Designing a minibinder against an NrdR family protein

The target is a transcriptional regulator of the NrdR family from Methylobacteriaceae, and the sequence used here may be one domain of it. The site is a largely helical surface with a short loop beside it. Nothing here is measured in an assay: all structures and effects on binding are model predictions.

Target sequence: MICPKCSSDTRVIDSRPHEDDSGVIRRRRECVACGHRFVTQEGTINIAGMRAKRRRAQAAYLARLDPAVKAARVAASNLRRDAKTEAGETGRPLVEVLRAWNLPPAASSSQRSPA

Starting minibinder, 90 residues: SRAEAERASVALRLRVIEIYEEMEPGEELSPEEIARRALARGGFSRSISEAALANFERKLRDPNYAPPGSPERESVENISANLRRYLAAQ

In silico complex, binder last:
């Protein structure tokens, strides 16, 4: 942890459990160069709760766009059908045609990189 | 060509959707950064990006294309504006 005032190294001069949350440790630090003292807190992050909040925010945004997303995916399905025809007519591998057309892999199969 | 431009515009829309689906909690991306990431993810050359933009703008000039305020029209309006700003800055 570097000093917020001068970016020099700091040392821990005291560590105590947080009074209200035993899963959090309060640390007093002192800058070895300028003597500035400050407090930090260290603890676990509720990763499951953060991931759930992220998923809800993404879902809300996508729901607002849902009709446009559906239309775009239908158009892409039609283009993948056209790409298959093009591959057959030219002898090119389908993956090369899709790459040339900047299309992502088909969503209905395993999510994997093209060829 | 018109077909190439249409393919490019569809592909870019899907890449933008991928960016939104992958955003982290609390992450805020400018519209220009979303455009940059979508173009990079899809491997779009400048000429193909310009073709996609022209195709979006052509659709927006069509009186029979999606009603004003519809999700489809709003989506294309947003992508077009952001792509134009990004390409102009390059």
């Amino acid at each position: 942890m570097i000093c917020p005032k001068c970016s020099s190294d700091t040392r821990v001069i005291d560590s105590r459990p947080h009074e209200d949350d035993s899963g959090v440790i309060r640390r007093r630090r002192e800058c070895v160069a300028c003597g500035h003292r400050f407090v930090t807190q260290e603890g676990t992050i509720n990763i499951a709760g953060m991931r759930a909040k992220r998923r809800r925010a993404q879902a809300a945004y996508l729901a607002r766009l849902d009709p446009a997303v559906k239309a775009a995916r239908v158009a892409a399905s039609n283009l993948r059908r056209d790409a298959k025809t093009e591959a057959g007519e030219t002898g090119r591998p389908l993956v090369e045609v899709l790459r040339a057309w900047n299309l992502p892999p088909a969503a209905s199969s395993s999510q994997r990189s093209p060829a | 060509s018109r077909a190439e431009a249409e393919r490019a515009s569809v592909a870019l829309r899907l890449r933008v959707i991928e960016i939104y689906e992958e955003m982290e909690p609390g992450e805020e991306l400018s519209p220009e950064e979303i455009a940059r990431r979508a173009l990079a993810r899809g491997g779009f050359s400048r000429s193909i990006s310009e073709a996609a933009l022209a195709n979006f703008e052509r659709k927006l000039r069509d009186p029979n294309y999606a009603p004003p305020g519809s999700p489809e029209r709003e989506s294309v309006e947003n992508i077009s504006a952001n792509l134009r700003r990004y390409l102009a800055a390059q």

At the start, binder helix 1 makes most of the contacts. Its R7, V10, R13, L14 and I17 lie along a target surface that includes V69, A72, A75, A76 and L79. Binder Y20 rests on target Y61, and binder E21 and E24 form salt bridges with target R73 and R54 respectively. Binder A11, L14, R15, G42, G43 and F44 meet the target loop from N102 to P104. Every mutation is in the binder, and each variant is built on, and compared with, the best design so far.

Carrying E72N, the binder is predicted to be impaired in binding relative to the start. In helix 4, both glutamate and asparagine only graze target A68 and A71. The mutation removes a charge and shortens the side chain, but the contacts do not explain the loss. E72 stays.

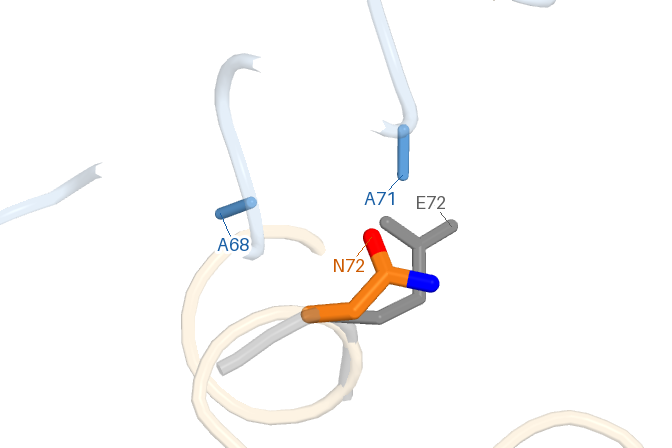
E72N near target A68 and A71, with the old side chain in gray, the new one in orange and target residues in blue. In every panel, a dashed line is a polar contact in that particular model; the text goes by what most predictions agree on, which may be fewer bonds.

Under L14F and Y20R, both in helix 1, predicted binding is worse. The phenylalanine keeps leucine's contacts with target A76 and P104 and adds target R73 and R80. The arginine, however, gives up tyrosine's packing against target Y61 and merely brushes target D66. Binder R15 also leaves target P104, and binder G42 loses its hydrogen bond to target N102. Either mutation could be responsible, and neither is kept.

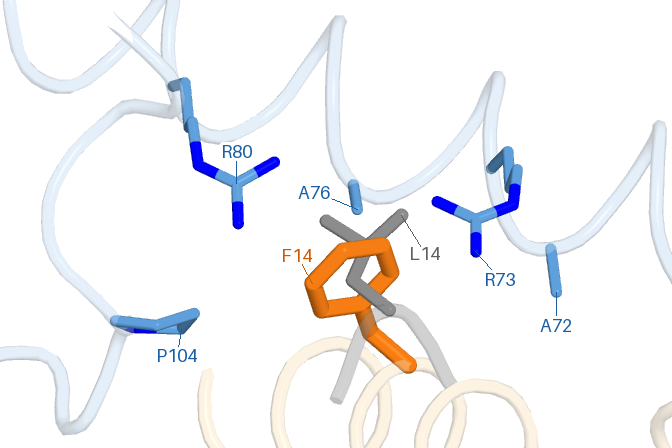
L14F among target A72, R73, A76, R80 and P104.

Should A11H and E24P be adopted, the target is expected to be held far more weakly. The model cannot place this variant with confidence. Histidine may be too bulky where alanine fits against target N102 and L103, while proline in the binder loop cannot replace the salt bridge to target R54. These possibilities cannot be separated, and both mutations are dropped.

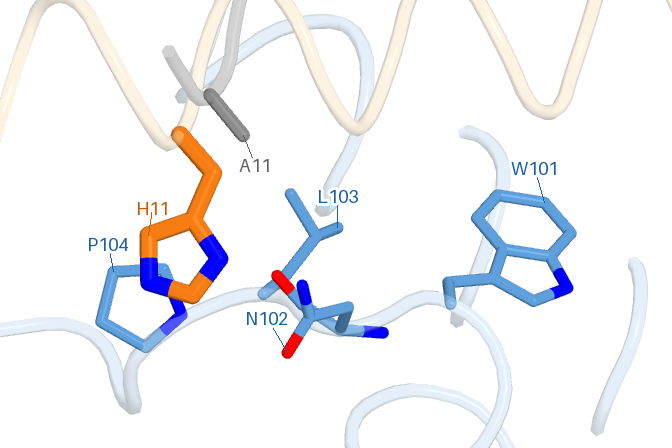
A11H beside target W101, N102, L103 and P104.

Once E22P is in the sequence, predicted affinity is far lower. E22 has no steady target contact, yet the variant has no reliable pose. Proline lacks an amide hydrogen and restricts the backbone, so it may distort the end of helix 1 next to binder Y20 and E21. It is rejected.

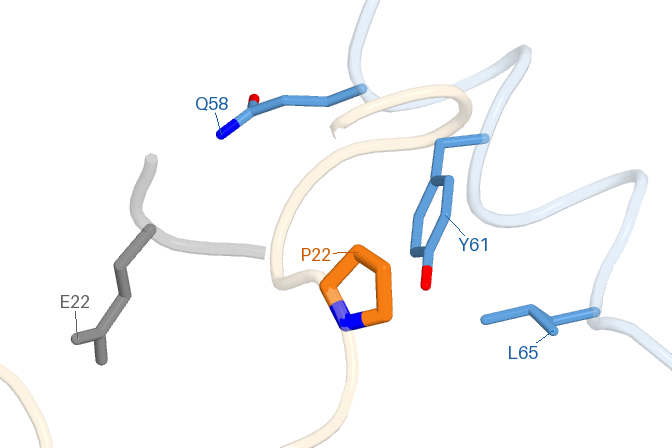
E22P laid onto the earlier pose, with target Q58, Y61 and L65.

According to the structural model, E4A increases binding to the target. Neither side chain makes a lasting contact, but farther along helix 1, binder R15 gains a hydrogen bond to the backbone of target L103. Alanine favors helices, so the benefit may be indirect, through a steadier helix. E4A is carried forward.

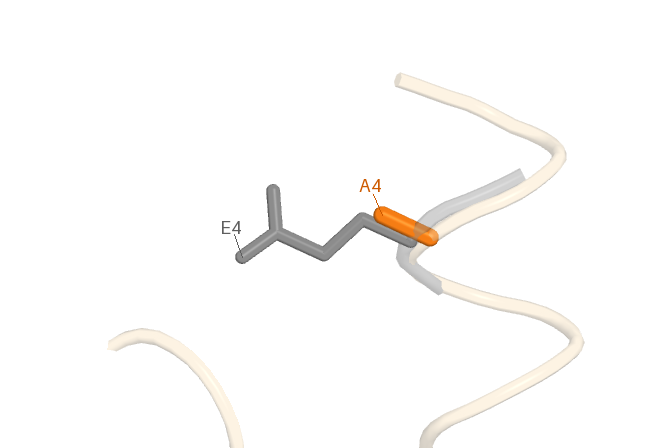
E4A, with no target residue close enough to draw.

In the variant adding I19V and N78S, the modelled interaction is strengthened. Both side chains become smaller, one in helix 1 and one in helix 4, and neither position steadily touches the target before or after. The contacts neither explain the gain nor show which mutation supplies it. Both join E4A in the best design so far.

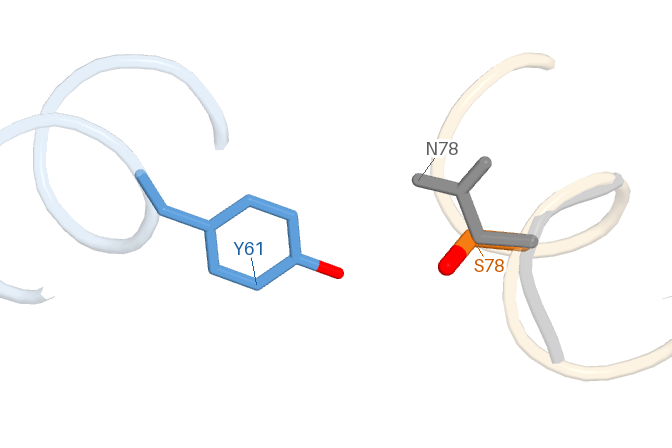
N78S shown with target Y61.

Carrying Y20F and E22M, the binder is predicted to be greatly impaired in binding. Phenylalanine lacks only tyrosine's hydroxyl, yet it leaves target Y61 and just skims target Q58 and L62. The methionine hardly reaches target Q58, and binder R15 loses its hydrogen bond to target L103. Trading defined contacts for glancing ones plausibly accounts for the loss, though neither mutation can be singled out. The pair is discarded.

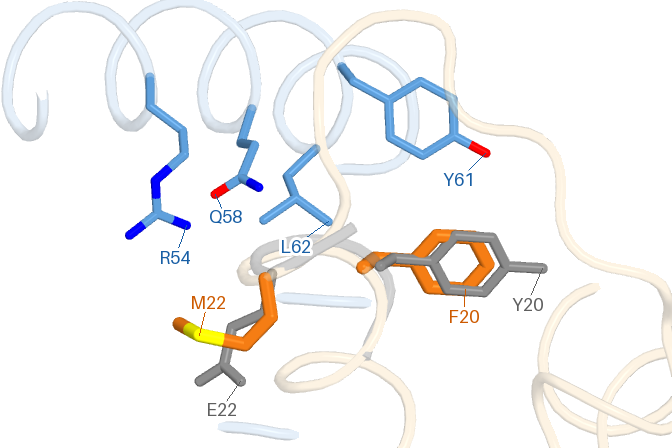
Y20F and E22M with target R54, Q58, Y61 and L62.

Under I17L, predicted binding is essentially unaffected. Leucine lies against target V69 and R73 just as isoleucine does, suggesting that this helix 1 position accepts either hydrophobic shape. The backbone hydrogen bond from binder G43 to target N102 disappears without evident net cost. I17 is retained.

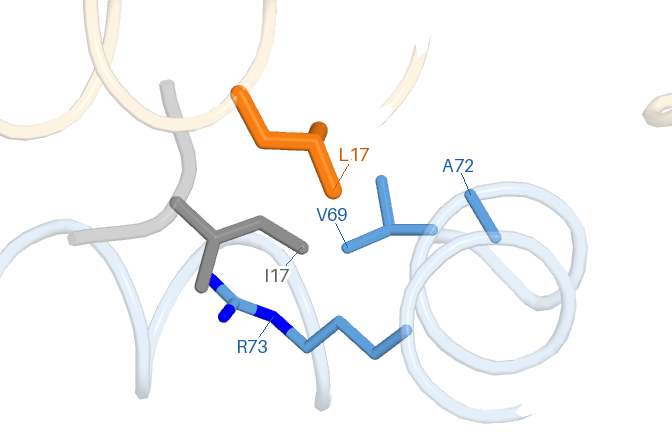
I17L with target V69, A72 and R73.

Should G42A and I48L be adopted, the model expects a far weaker hold on the target. G42, at the end of helix 2, hydrogen bonds through its backbone to target N102, whereas alanine scarcely meets that residue. Position 48, in helix 3, grazes it either way. Binder R15 also loses its hydrogen bonds to the backbone of target N102 and L103, and its packing on the latter. Glycine may allow a turn or close approach that alanine hinders, although G42A is not tested alone. Neither mutation is kept.

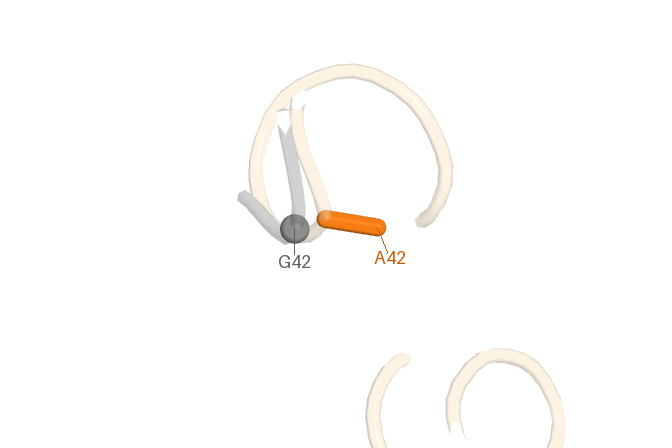
G42A, with no target residue within drawing range.

With E27R in the sequence, computed affinity is about the same. This loop position has no steady target contact with either charge, which may be why the reversal is tolerated. E27 stays.

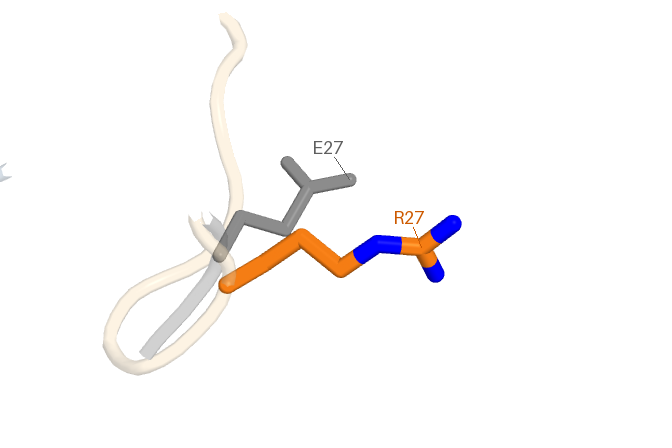
E27R, with no target residue near enough to show.

According to the model, E22D with E27Q leaves binding roughly unaffected. Aspartate, like the glutamate before it, finds no lasting partner, and the glutamine only brushes target Q58. These conservative changes at the edge of the interface are not carried forward.

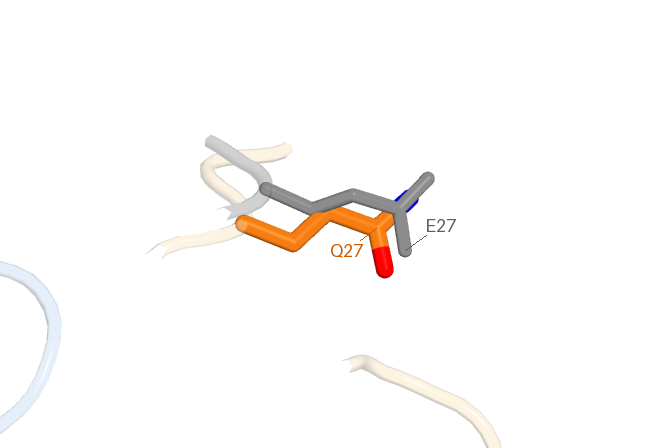
E27Q, with no target residue close enough to appear.

In the E21M variant, the predicted interaction is weakened. The glutamate in helix 1 forms a salt bridge with target R73, while uncharged methionine makes only marginal contact with it. Losing the charge pair is the likely cost, and E21 stays.

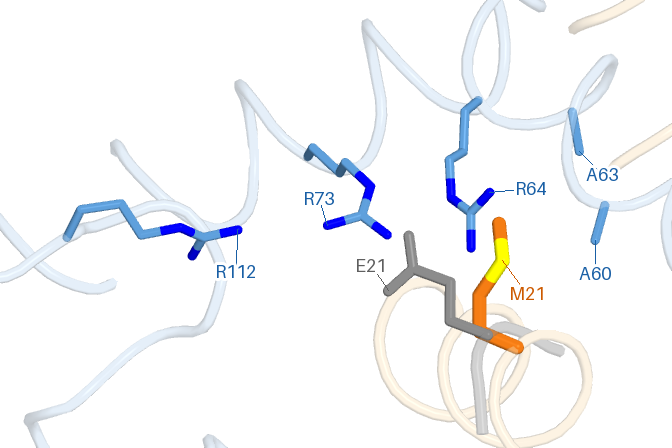
E21M with target R73 and surrounding residues, including R64 and R112.

Carrying I48K, the binder is about unchanged in predicted binding. Isoleucine only grazes target N102, whereas lysine hydrogen bonds to it and to the backbone of target A100. New hydrogen bonds need not bring a net gain, perhaps because the polar groups must give up water to form them. The mutation is not adopted.

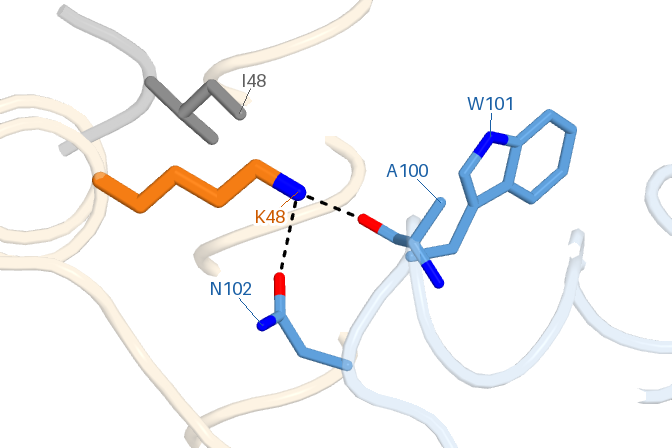
I48K beside target A100, W101 and N102.

Under E18Q and E21D, modelled binding is worse. Position 18, in helix 1, still lightly touches target P104, and the aspartate still forms a salt bridge with target R73, so the contacts offer no clear explanation. The shorter acid may pair less favorably, or the charge at position 18 may matter. Both glutamates stay.

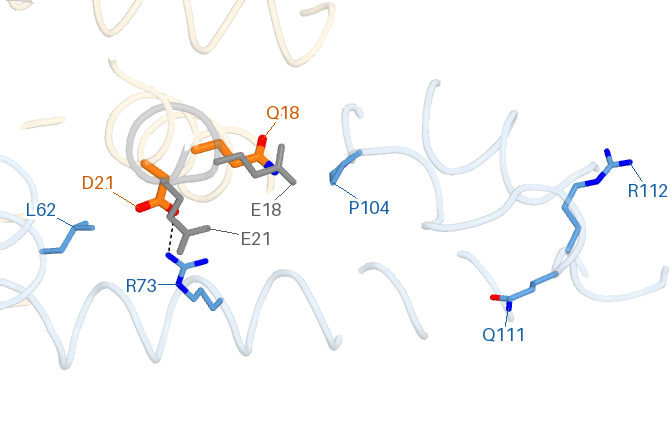
E18Q and E21D with target L62, R73, P104, Q111 and R112.

Should R13I be adopted, the target is predicted to be held more weakly. Arginine lies against target A72, and isoleucine touches target V69 as well, but the pose shifts. Binder V10 and L14 gain contact with target A72, binder L14 trades target A76 for R73, and binder R15 stops packing against target L103. The branched side chain seems to seat helix 1 less favorably despite the added contacts. R13 is retained.

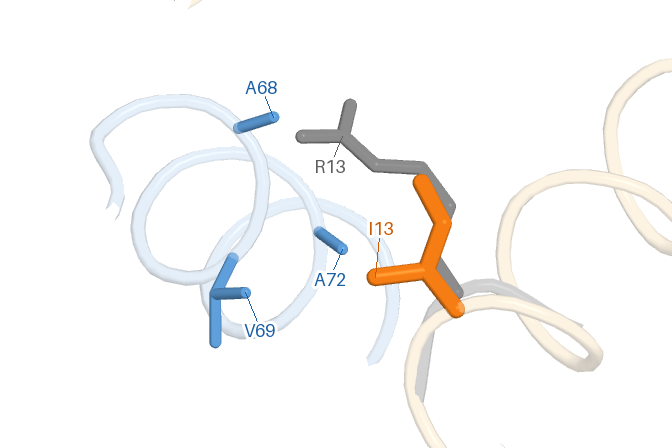
R13I with target A68, V69 and A72.

Once E28Q is in the sequence, expected affinity is little changed. This loop residue moves from target R54 to target R51. Exchanging one arginine neighbor for another appears to be an even trade that does not require a negative charge. E28 stays.

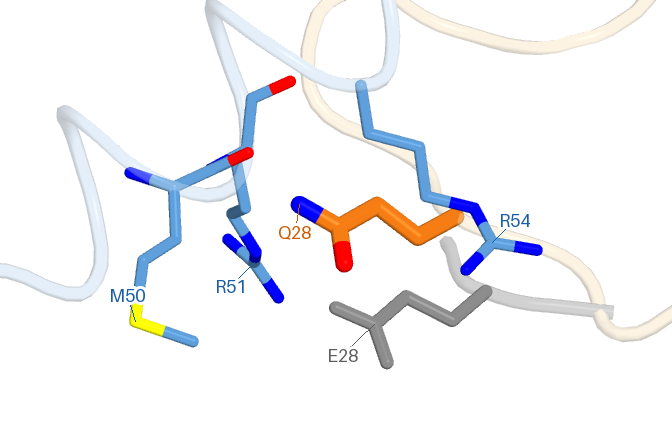
E28Q near target M50, R51 and R54.

According to the structural model, E27L with S75T leaves binding about where it was. Loop position 27 again has no steady partner, and in helix 4 threonine skims target A68 much as serine does. Neither mutation is taken up.

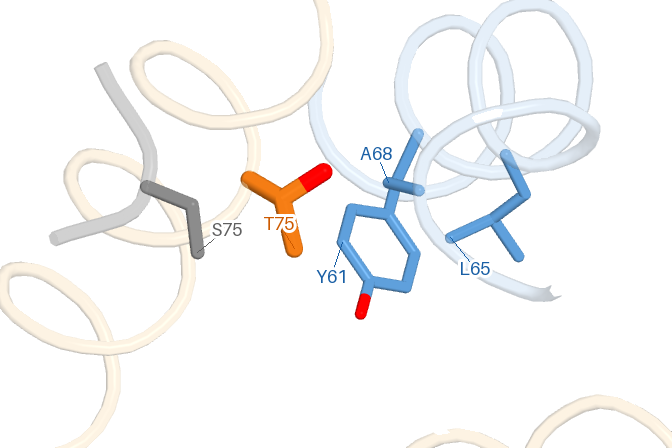
S75T with target Y61, L65 and A68.

In the E18H variant, the predicted interaction is greatly weakened. Histidine packs against target P104, which glutamate only brushes, but binder R15 loses its packing on target L103. The ring may disturb the fit to the target loop, or the negative charge may be missed near this arginine-rich surface. The mutation is rejected.

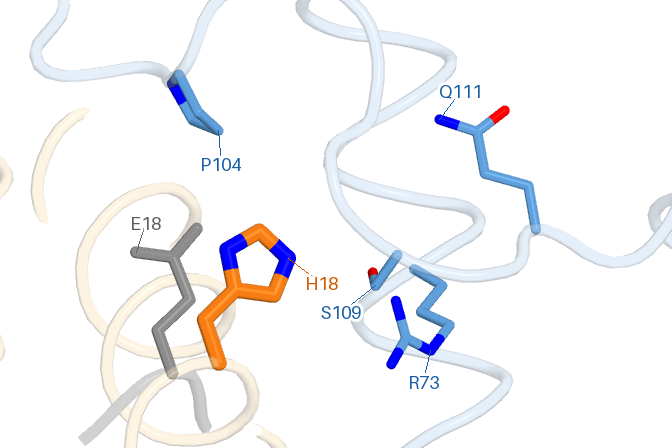
E18H with target R73, P104, S109 and Q111.

Carrying E18W, the binder is predicted to be severely impaired in binding. The light contact with target P104 gives way to a complex too uncertain to read. Tryptophan is both bulky and uncharged, so crowding and loss of charge remain possible causes. E18 stays.

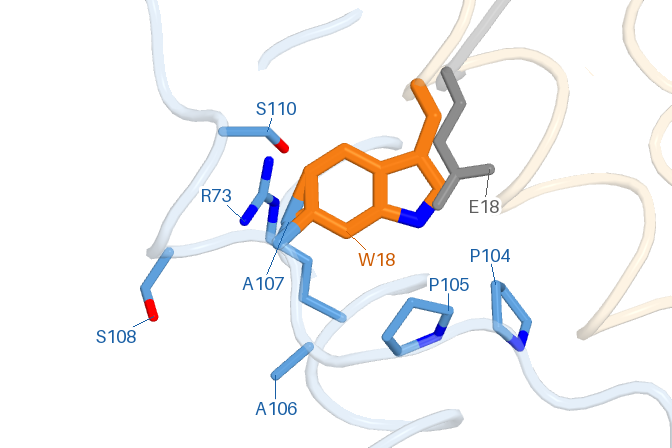
E18W with target R73, P104, P105 and neighboring residues.

The best design overall carries E4A, I19V and N78S. It is predicted to bind far better than the start, and its interface is modelled with confidence.

Final sequence: SRAAAERASVALRLRVIEVYEEMEPGEELSPEEIARRALARGGFSRSISEAALANFERKLRDPNYAPPGSPERESVESISANLRRYLAAQ

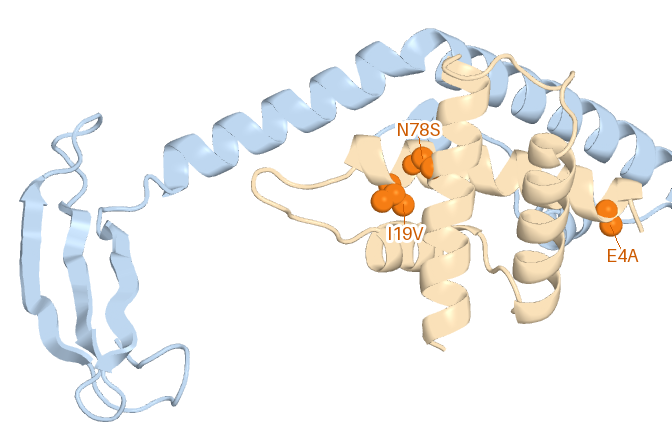
The final complex, with the target in pale blue, the binder in pale orange and the side chains that differ from the start as orange spheres.

For this target, the predictions favor a binder helix that lays nonpolar surface along the alanine-rich face from target V69 to L79. Binder V10, L14 and I17 supply aliphatic side chains, with leucine also acceptable at 17, and the long R7 and R13 pack alongside. Farther along, the predictions favor tyrosine at 20 against target Y61, though it is only ever replaced together with another residue, and glutamate at 21 against target R73. The target loop from N102 to P104 is held by the binder's small A11, by R15 bonding to the loop backbone, and by G42, G43 and F44.

The predictions argue against proline at binder position 22, rings in place of E18, isoleucine at 13 and asparagine at 72, and they suggest caution with anything that pulls R15 off the target loop. Binder positions 27 and 28 tolerate the changes tried. The predicted gains come from smaller side chains at positions with no steady target contact, so the favored approach is to preserve the contacting residues and adjust the scaffold around them.